Q: How can a small helical binder cover a surface where greasy side chains lie among polar and charged ones? The target is a DNA base-flipping protein from Enterobacterales.

Target: MSPSENRHSNQDEHQKPDYTTEQNTPPVADSFRQRVFHVVAAIPYGQVATYGDIAQLIGSPRAARQVGGVLKRLPEGSALPWHRVINRHGEISLTGNDYFRQKKALVAEGICVDAAGRINLQQYRWQYS

Starting binder: MTIEEKIEEVKKYLVFLIVRGAKGEGDPEENEERYNKADKLHIFLYAELRKEKIRKGLIKANQ

The two are predicted to dock like this:
């Protein structure tokens, strides 16, 4: 049983066997949240998107902070690839343990993360086409 | 196709529509209508999956 860190958008979440797939997050009535989930799930392995990219894709281009909030509230153990979402500077914006969890997940996908926590957006940014 | 496979196909279609809208492709009113219909289908399929799991004894119905 993991401690609940549901305030951090870039974390794995816990836990009940009642959701057995990446569909551990049932559909929600909130159209904004559901669109965020769909878009984030579609970011390809080994690529990243910014919070602003997601906001623009879902038709709410000024809502990058709201996208961050949605991801921060993901249940622990979520299969959603929240680790592929970074800030507009190409940086992991999380701190502490959440920073290292995101960095480890990105590196496991072959994404270079430098000592300052920066990712080369020109190289890794999802070109959704 | 299993219910799970149908859900995955609908989710792919929803993303296609989101991306299409962001690129300014197609009729935006038609695109939104297709999104709303597919979103309702997604909700329906998830409910059907839950019913199937209850029938199979994999989860329990809530009060």
């Amino acid at each position: 049983m993991s401690p609940s860190e549901n305030r951090h958008s870039n974390q794995d979440e816990h836990q009940k066997p009642d959701y057995t797939t990446e569909q551990n997050t049932p559909p929600v009535a909130d159209s904004f949240r559901q669109r965020v989930f769909h878009v984030v799930a579609a970011i390809p392995y080994g690529q990243v998107a910014t919070y602003g990219d997601i906001a623009q894709l879902i038709g709410s281009p000024r809502a990058a902070r709201q996208v961050g909030g949605v991801l921060k509230r993901l249940p622990e153990g979520s299969a959603l690839p929240w680790h592929r979402v970074i800030n507009r500077h190409g940086e992991i914006s999380l701190t502490g343990n959440d920073y290292f969890r995101q960095k480890k997940a990105l590196v496991a996908e072959g994404i270079c993360v430098d000592a300052a926590g920066r990712i080369n957006l020109q190289q890794y940014r999802w070109q959704y086409s | 196709m299993t219910i799970e496979e149908k859900i995955e196909e609908v989710k792919k279609y929803l993303v296609f529509l989101i991306v299409r809208g962001a690129k300014g492709e197609g009729d935006p009113e038609e695109n939104e209508e297709r999104y709303n219909k597919a979103d309702k289908l997604h909700i329906f399929l998830y409910a059907e999956l839950r019913k199937e799991k209850i029938r199979k004894g994999l989860i329990k119905a809530n009060q």

A: Burying hydrocarbon generally helps, while polar groups taken out of water need partners. Initially, the binder's first helix lies against target R35, H38, V39, A42, L57 and I58, and its second meets target P26, P27 and R35. All structures and outcomes here are computed predictions, not measurements.

Q: What do the binder mutations E9→K, Y35→F and I59→F do together?

A: Y35, in the second helix, rests on target R35; first-helix E9 and loop residue I59 have no steady partners. The variant ranks far lower. It has no reliable placement, and no single mutation can be blamed.

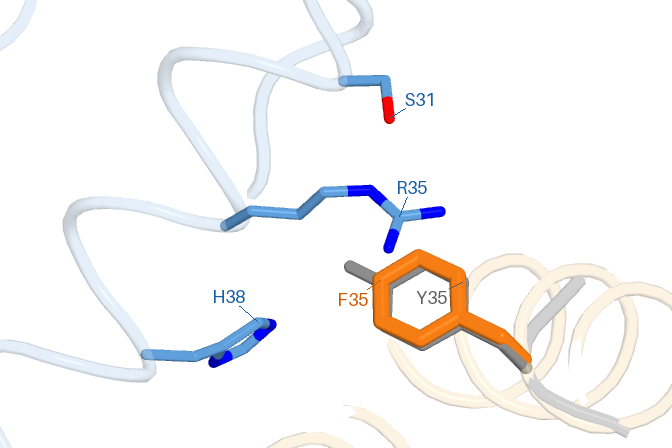
Y35→F overlaid on the earlier pose near target S31, R35 and H38, with the old side chain gray, the new orange and target residues blue. In every panel, a dashed line is a polar contact in that particular model; the description keeps to bonds found in a majority of the models.

Q: And K11→S, L14→H and E32→I?

A: In the first helix, K11 grazes target H38 and L14 leans on it; second-helix E32 forms a salt bridge with target R35. The calculation strongly disfavors the trio. Its pose is uncertain, perhaps because both packing and charge pairing suffer.

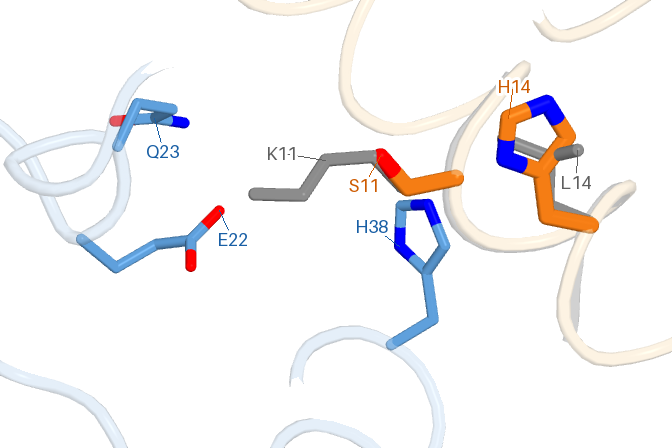
K11→S and L14→H on the earlier pose, near target E22, Q23 and H38.

Q: What about T2→S, D39→H and R50→Y?

A: Second-helix D39 brushes target Q34, while R50, further along, and loop residue T2 lack steady contacts. This variant ranks far higher and becomes the working design. H39 nestles against target Q34 and H38 and hydrogen-bonds to both. The binder shifts: K11 meets target A41 and bonds to its backbone, V15 trades target H38 and A42 for Y128, and I18 leaves target L57. Histidine's polar ring plausibly helps, since S2 and Y50 find no partners, but its effect is not isolated.

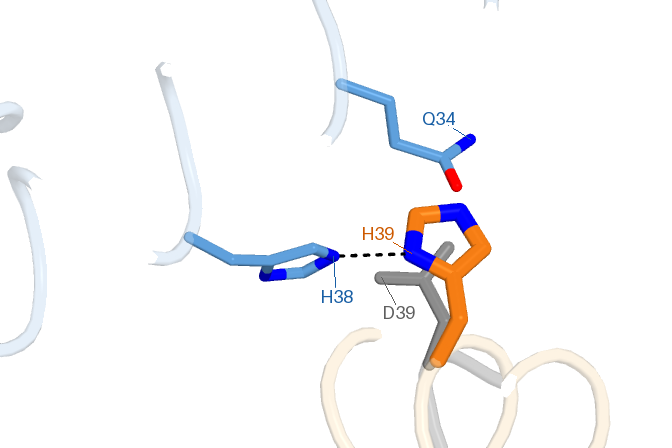
D39→H in the new pose, with target Q34 and H38.

Q: How does V19→K fare?

A: First-helix V19 sits against target L57 and Y128. Predicted affinity is much lower with lysine. In a shifted pose it keeps L57 and hydrogen-bonds to the backbone of target Y128 and S129, while binder V15 loses Y128. Those bonds probably cannot repay the cost of partly burying a charge.

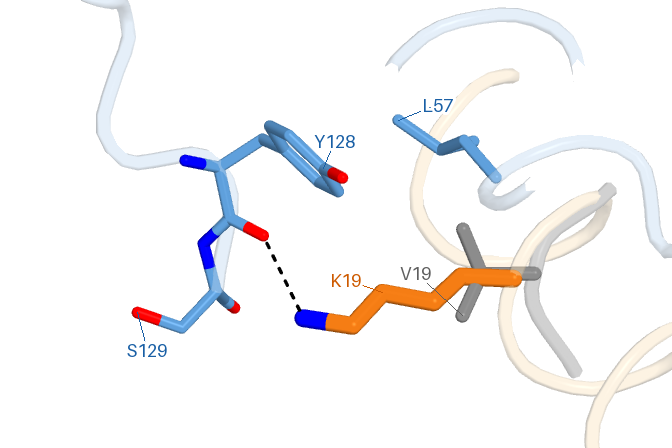
V19→K beside target L57, Y128 and S129.

Q: What does Y35→F do alone?

A: Y35 now touches target Q34 and H38, hydrogen-bonding to Q34. The variant ranks lower. Phenylalanine retains only H38, suggesting that the hydroxyl matters.

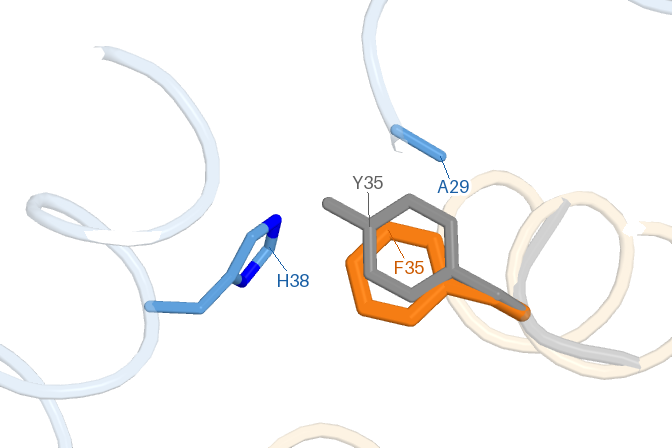
Y35→F in the new pose, with target A29 and H38.

Q: And V15→I?

A: First-helix V15 lies against target V39 and Y128. The mutation is computed to be highly unfavorable. No dependable pose emerges; there may be no room for another carbon.

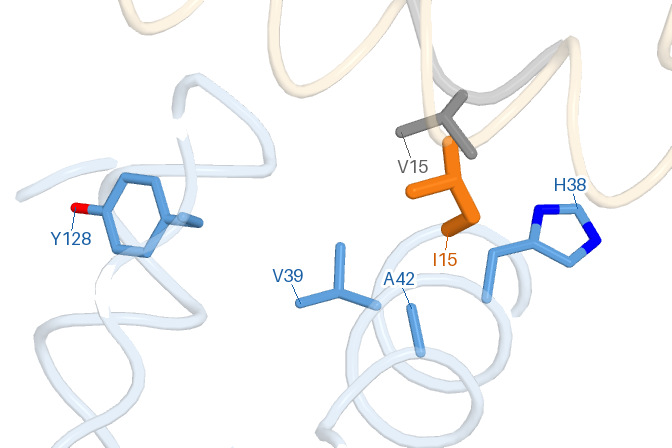
V15→I among target H38, V39, A42 and Y128.

Q: What if L14→E, Y35→F and A61→K are combined?

A: L14 and Y35 both touch target H38, Y35 also bonds to target Q34, and loop residue A61 has no steady partner. The combination ranks far lower. It cannot be placed reliably, though disturbing two neighbors of H38 could be responsible.

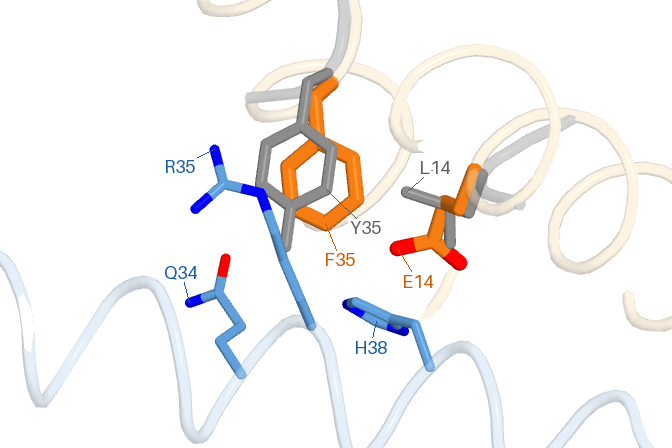
Y35→F and L14→E on the earlier pose, near target Q34, R35 and H38.

Q: And L14→E by itself?

A: Replacing the leucine that covers target H38 is predicted to destabilize the complex greatly. Glutamate still touches H38 and adds a hydrogen bond, but the binder moves. K11 and V15 leave target A41 and Y128 for H38, and A22 meets target L57. Nonpolar cover seems worth more here than the bond.

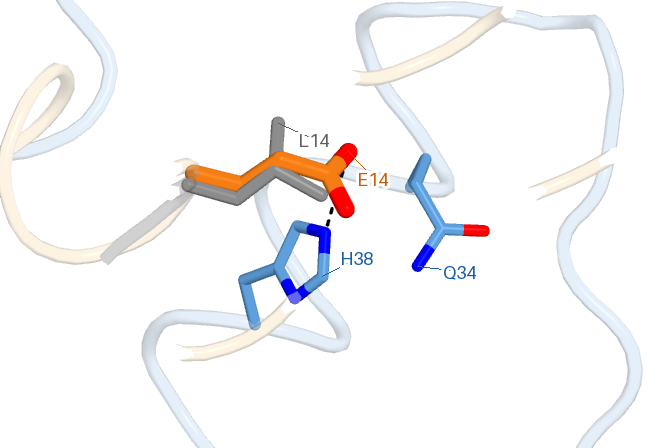
L14→E in the new pose, with target Q34 and H38.

Q: What happens with G21→I?

A: First-helix G21 has no lasting target contact. Isoleucine is favored by the calculation and joins the working design. It only skims target R35, but binder E32 regains its salt bridge to that arginine and Y35 settles against it, so the benefit may be indirect.

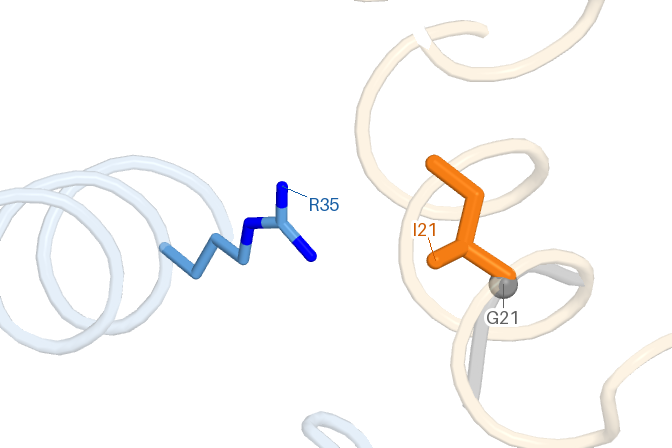
G21→I beside target R35.

Q: How does Y35→F behave in this setting?

A: Y35 contacts target Q34, R35 and H38, with a hydrogen bond to Q34. The variant ranks far lower. Only the H38 contact survives, again suggesting that the hydroxyl anchors the ring.

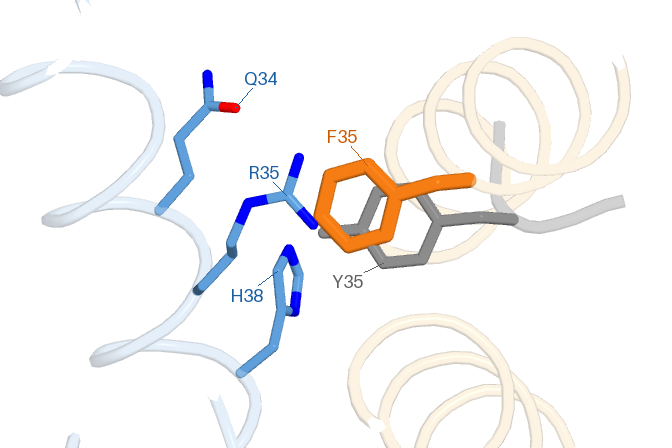
Y35→F with target Q34, R35 and H38.

Q: And V19→K on this working design?

A: V19 still rests on target L57 and Y128. Lysine is strongly disfavored by the calculation. It keeps only L57, although binder K11 gains target A42 and H39 gains target H38. This patch apparently prefers hydrocarbon to charge.

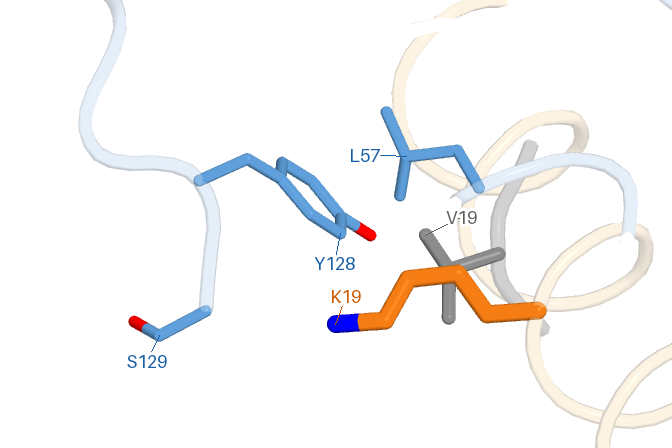
V19→K near target L57, Y128 and S129.

Q: What about I18→W, A22→Q and H39→S?

A: In the first helix, I18 fits against target R35, V39 and I58, and A22 lightly touches target L57, I58 and G59. H39 bonds to target Q34 and H38. Predicted affinity is far lower. The pose is unresolved; tryptophan might crowd its site and serine might fall short of its partners.

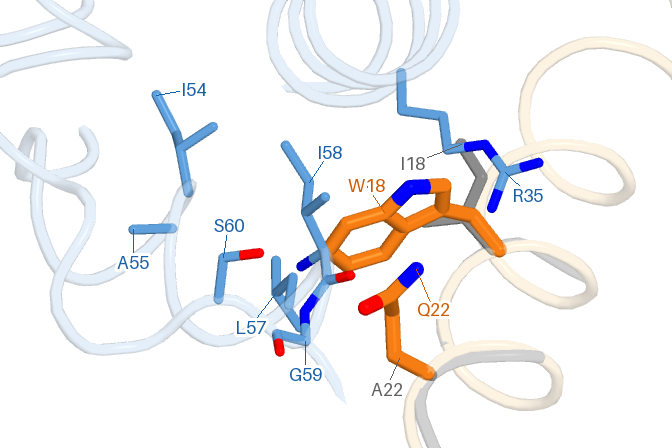
I18→W and A22→Q on the earlier pose, near target R35, L57, I58 and G59.

Q: How do L14→K, Y35→F and H42→L fare?

A: L14, Y35 and second-helix H42 all contact target H38, with Y35 also reaching target Q34 and R35. The set is computed to be very unfavorable. With no trustworthy pose, the three effects cannot be separated.

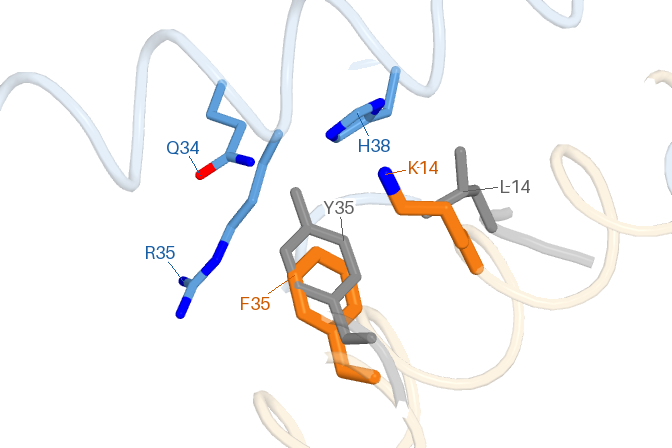
Y35→F and L14→K with target Q34, R35 and H38.

Q: What does Y35→L do?

A: The tyrosine spans target Q34, R35 and H38. Leucine ranks lower. It merely grazes R35, while binder H39 takes over from H42 in pressing against target H38. Leucine probably lacks the reach and polar tip for this spot.

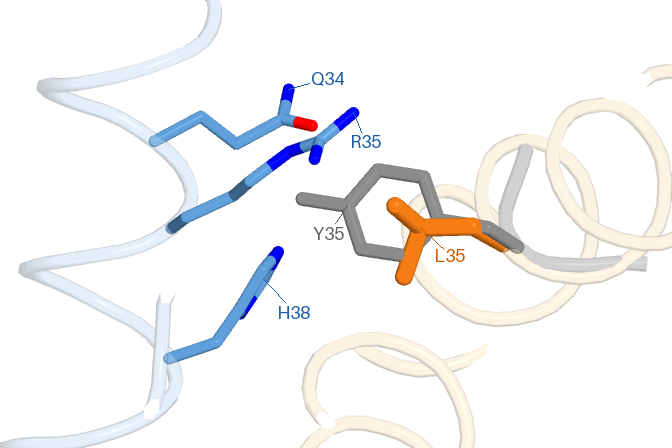
Y35→L with target Q34, R35 and H38.

Q: And V15→D?

A: V15 leans on target Y128. Aspartate is predicted to destabilize the complex severely. No clear binding mode remains, plausibly because a carboxylate is costly in nonpolar surroundings.

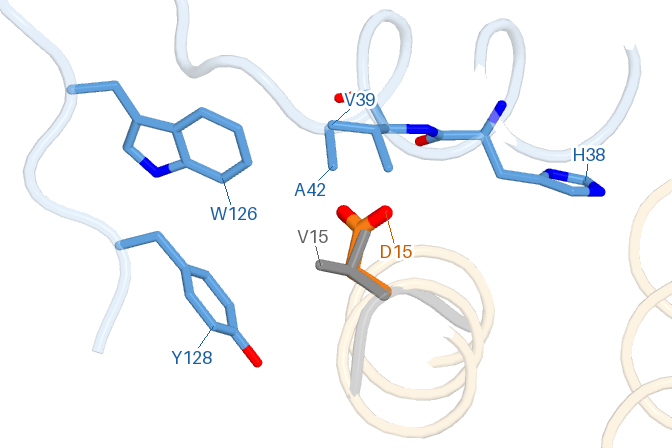
V15→D on the earlier pose, near target H38, V39, A42, W126 and Y128.

Q: What about L14→N, F16→L and H39→K?

A: L14 covers target H38, first-helix F16 brushes target Y128, and H39 bonds to target Q34 and H38. The variant ranks far lower. Its placement is uncertain, and losing the fit around H38 is one possible cause.

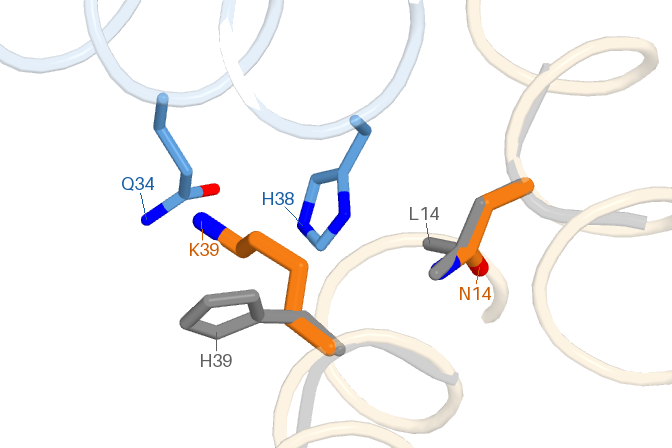
H39→K and L14→N on the earlier pose, near target Q34 and H38.

Q: How does K11→M fare?

A: K11 rests against target A41. The calculation strongly disfavors methionine. It touches the same alanine, so the contacts do not explain the result.

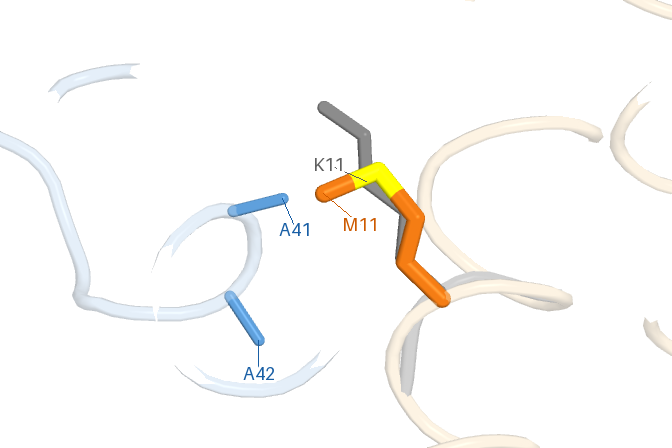
K11→M in the new pose, with target A41 and A42.

Q: And K11→L?

A: Again the lysine starts on target A41. Predicted affinity is higher, and the working design takes the mutation. Leucine reaches target H38, A41 and A42. Around H38, binder Y35 gains a hydrogen bond and H39 gains packing, while H42 loses contact. Given methionine's result, the branched shape probably matters beyond simply removing a charge.

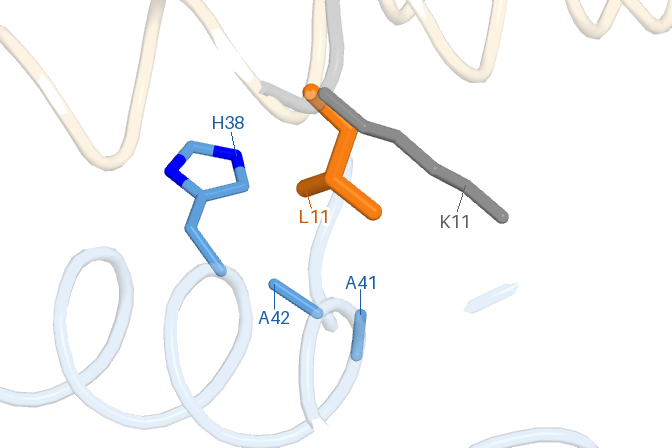
K11→L in the new pose, with target H38, A41 and A42.

Q: Which design ranks highest overall?

A: The one carrying T2→S, K11→L, G21→I, D39→H and R50→Y. It ranks far higher than the start, and its interface is confidently predicted.

Its sequence: MSIEEKIEEVLKYLVFLIVRIAKGEGDPEENEERYNKAHKLHIFLYAELYKEKIRKGLIKANQ

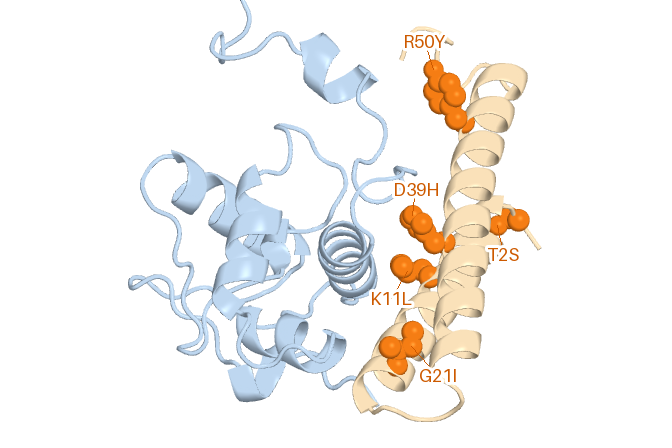
The final complex, with the target pale blue, the binder pale orange and side chains that differ from the start as orange spheres.

Q: What does this target want from a binder?

A: The predictions favor a nonpolar face on the first helix: L11 against target H38, A41 and A42; L14 on target H38; I18 against target R35, V39 and I58; and small valines at 15 and 19 against target Y128, with V19 also on target L57. At 21, beside target R35, isoleucine is preferred to glycine.

On the second helix they favor rings that can hydrogen-bond, with Y35 and H39 engaging target Q34, R35 and H38 between them. Binder E32 pairs with target R35, I43 meets target E22, and Y46 meets target Y19 and T20, though none of these three is tested alone.

They disfavor the charges tried at binder positions 14, 15 and 19, the larger isoleucine at 15, methionine at 11, and phenylalanine or leucine at 35. In these models, a new hydrogen bond does not make up for putting a charge on the nonpolar face.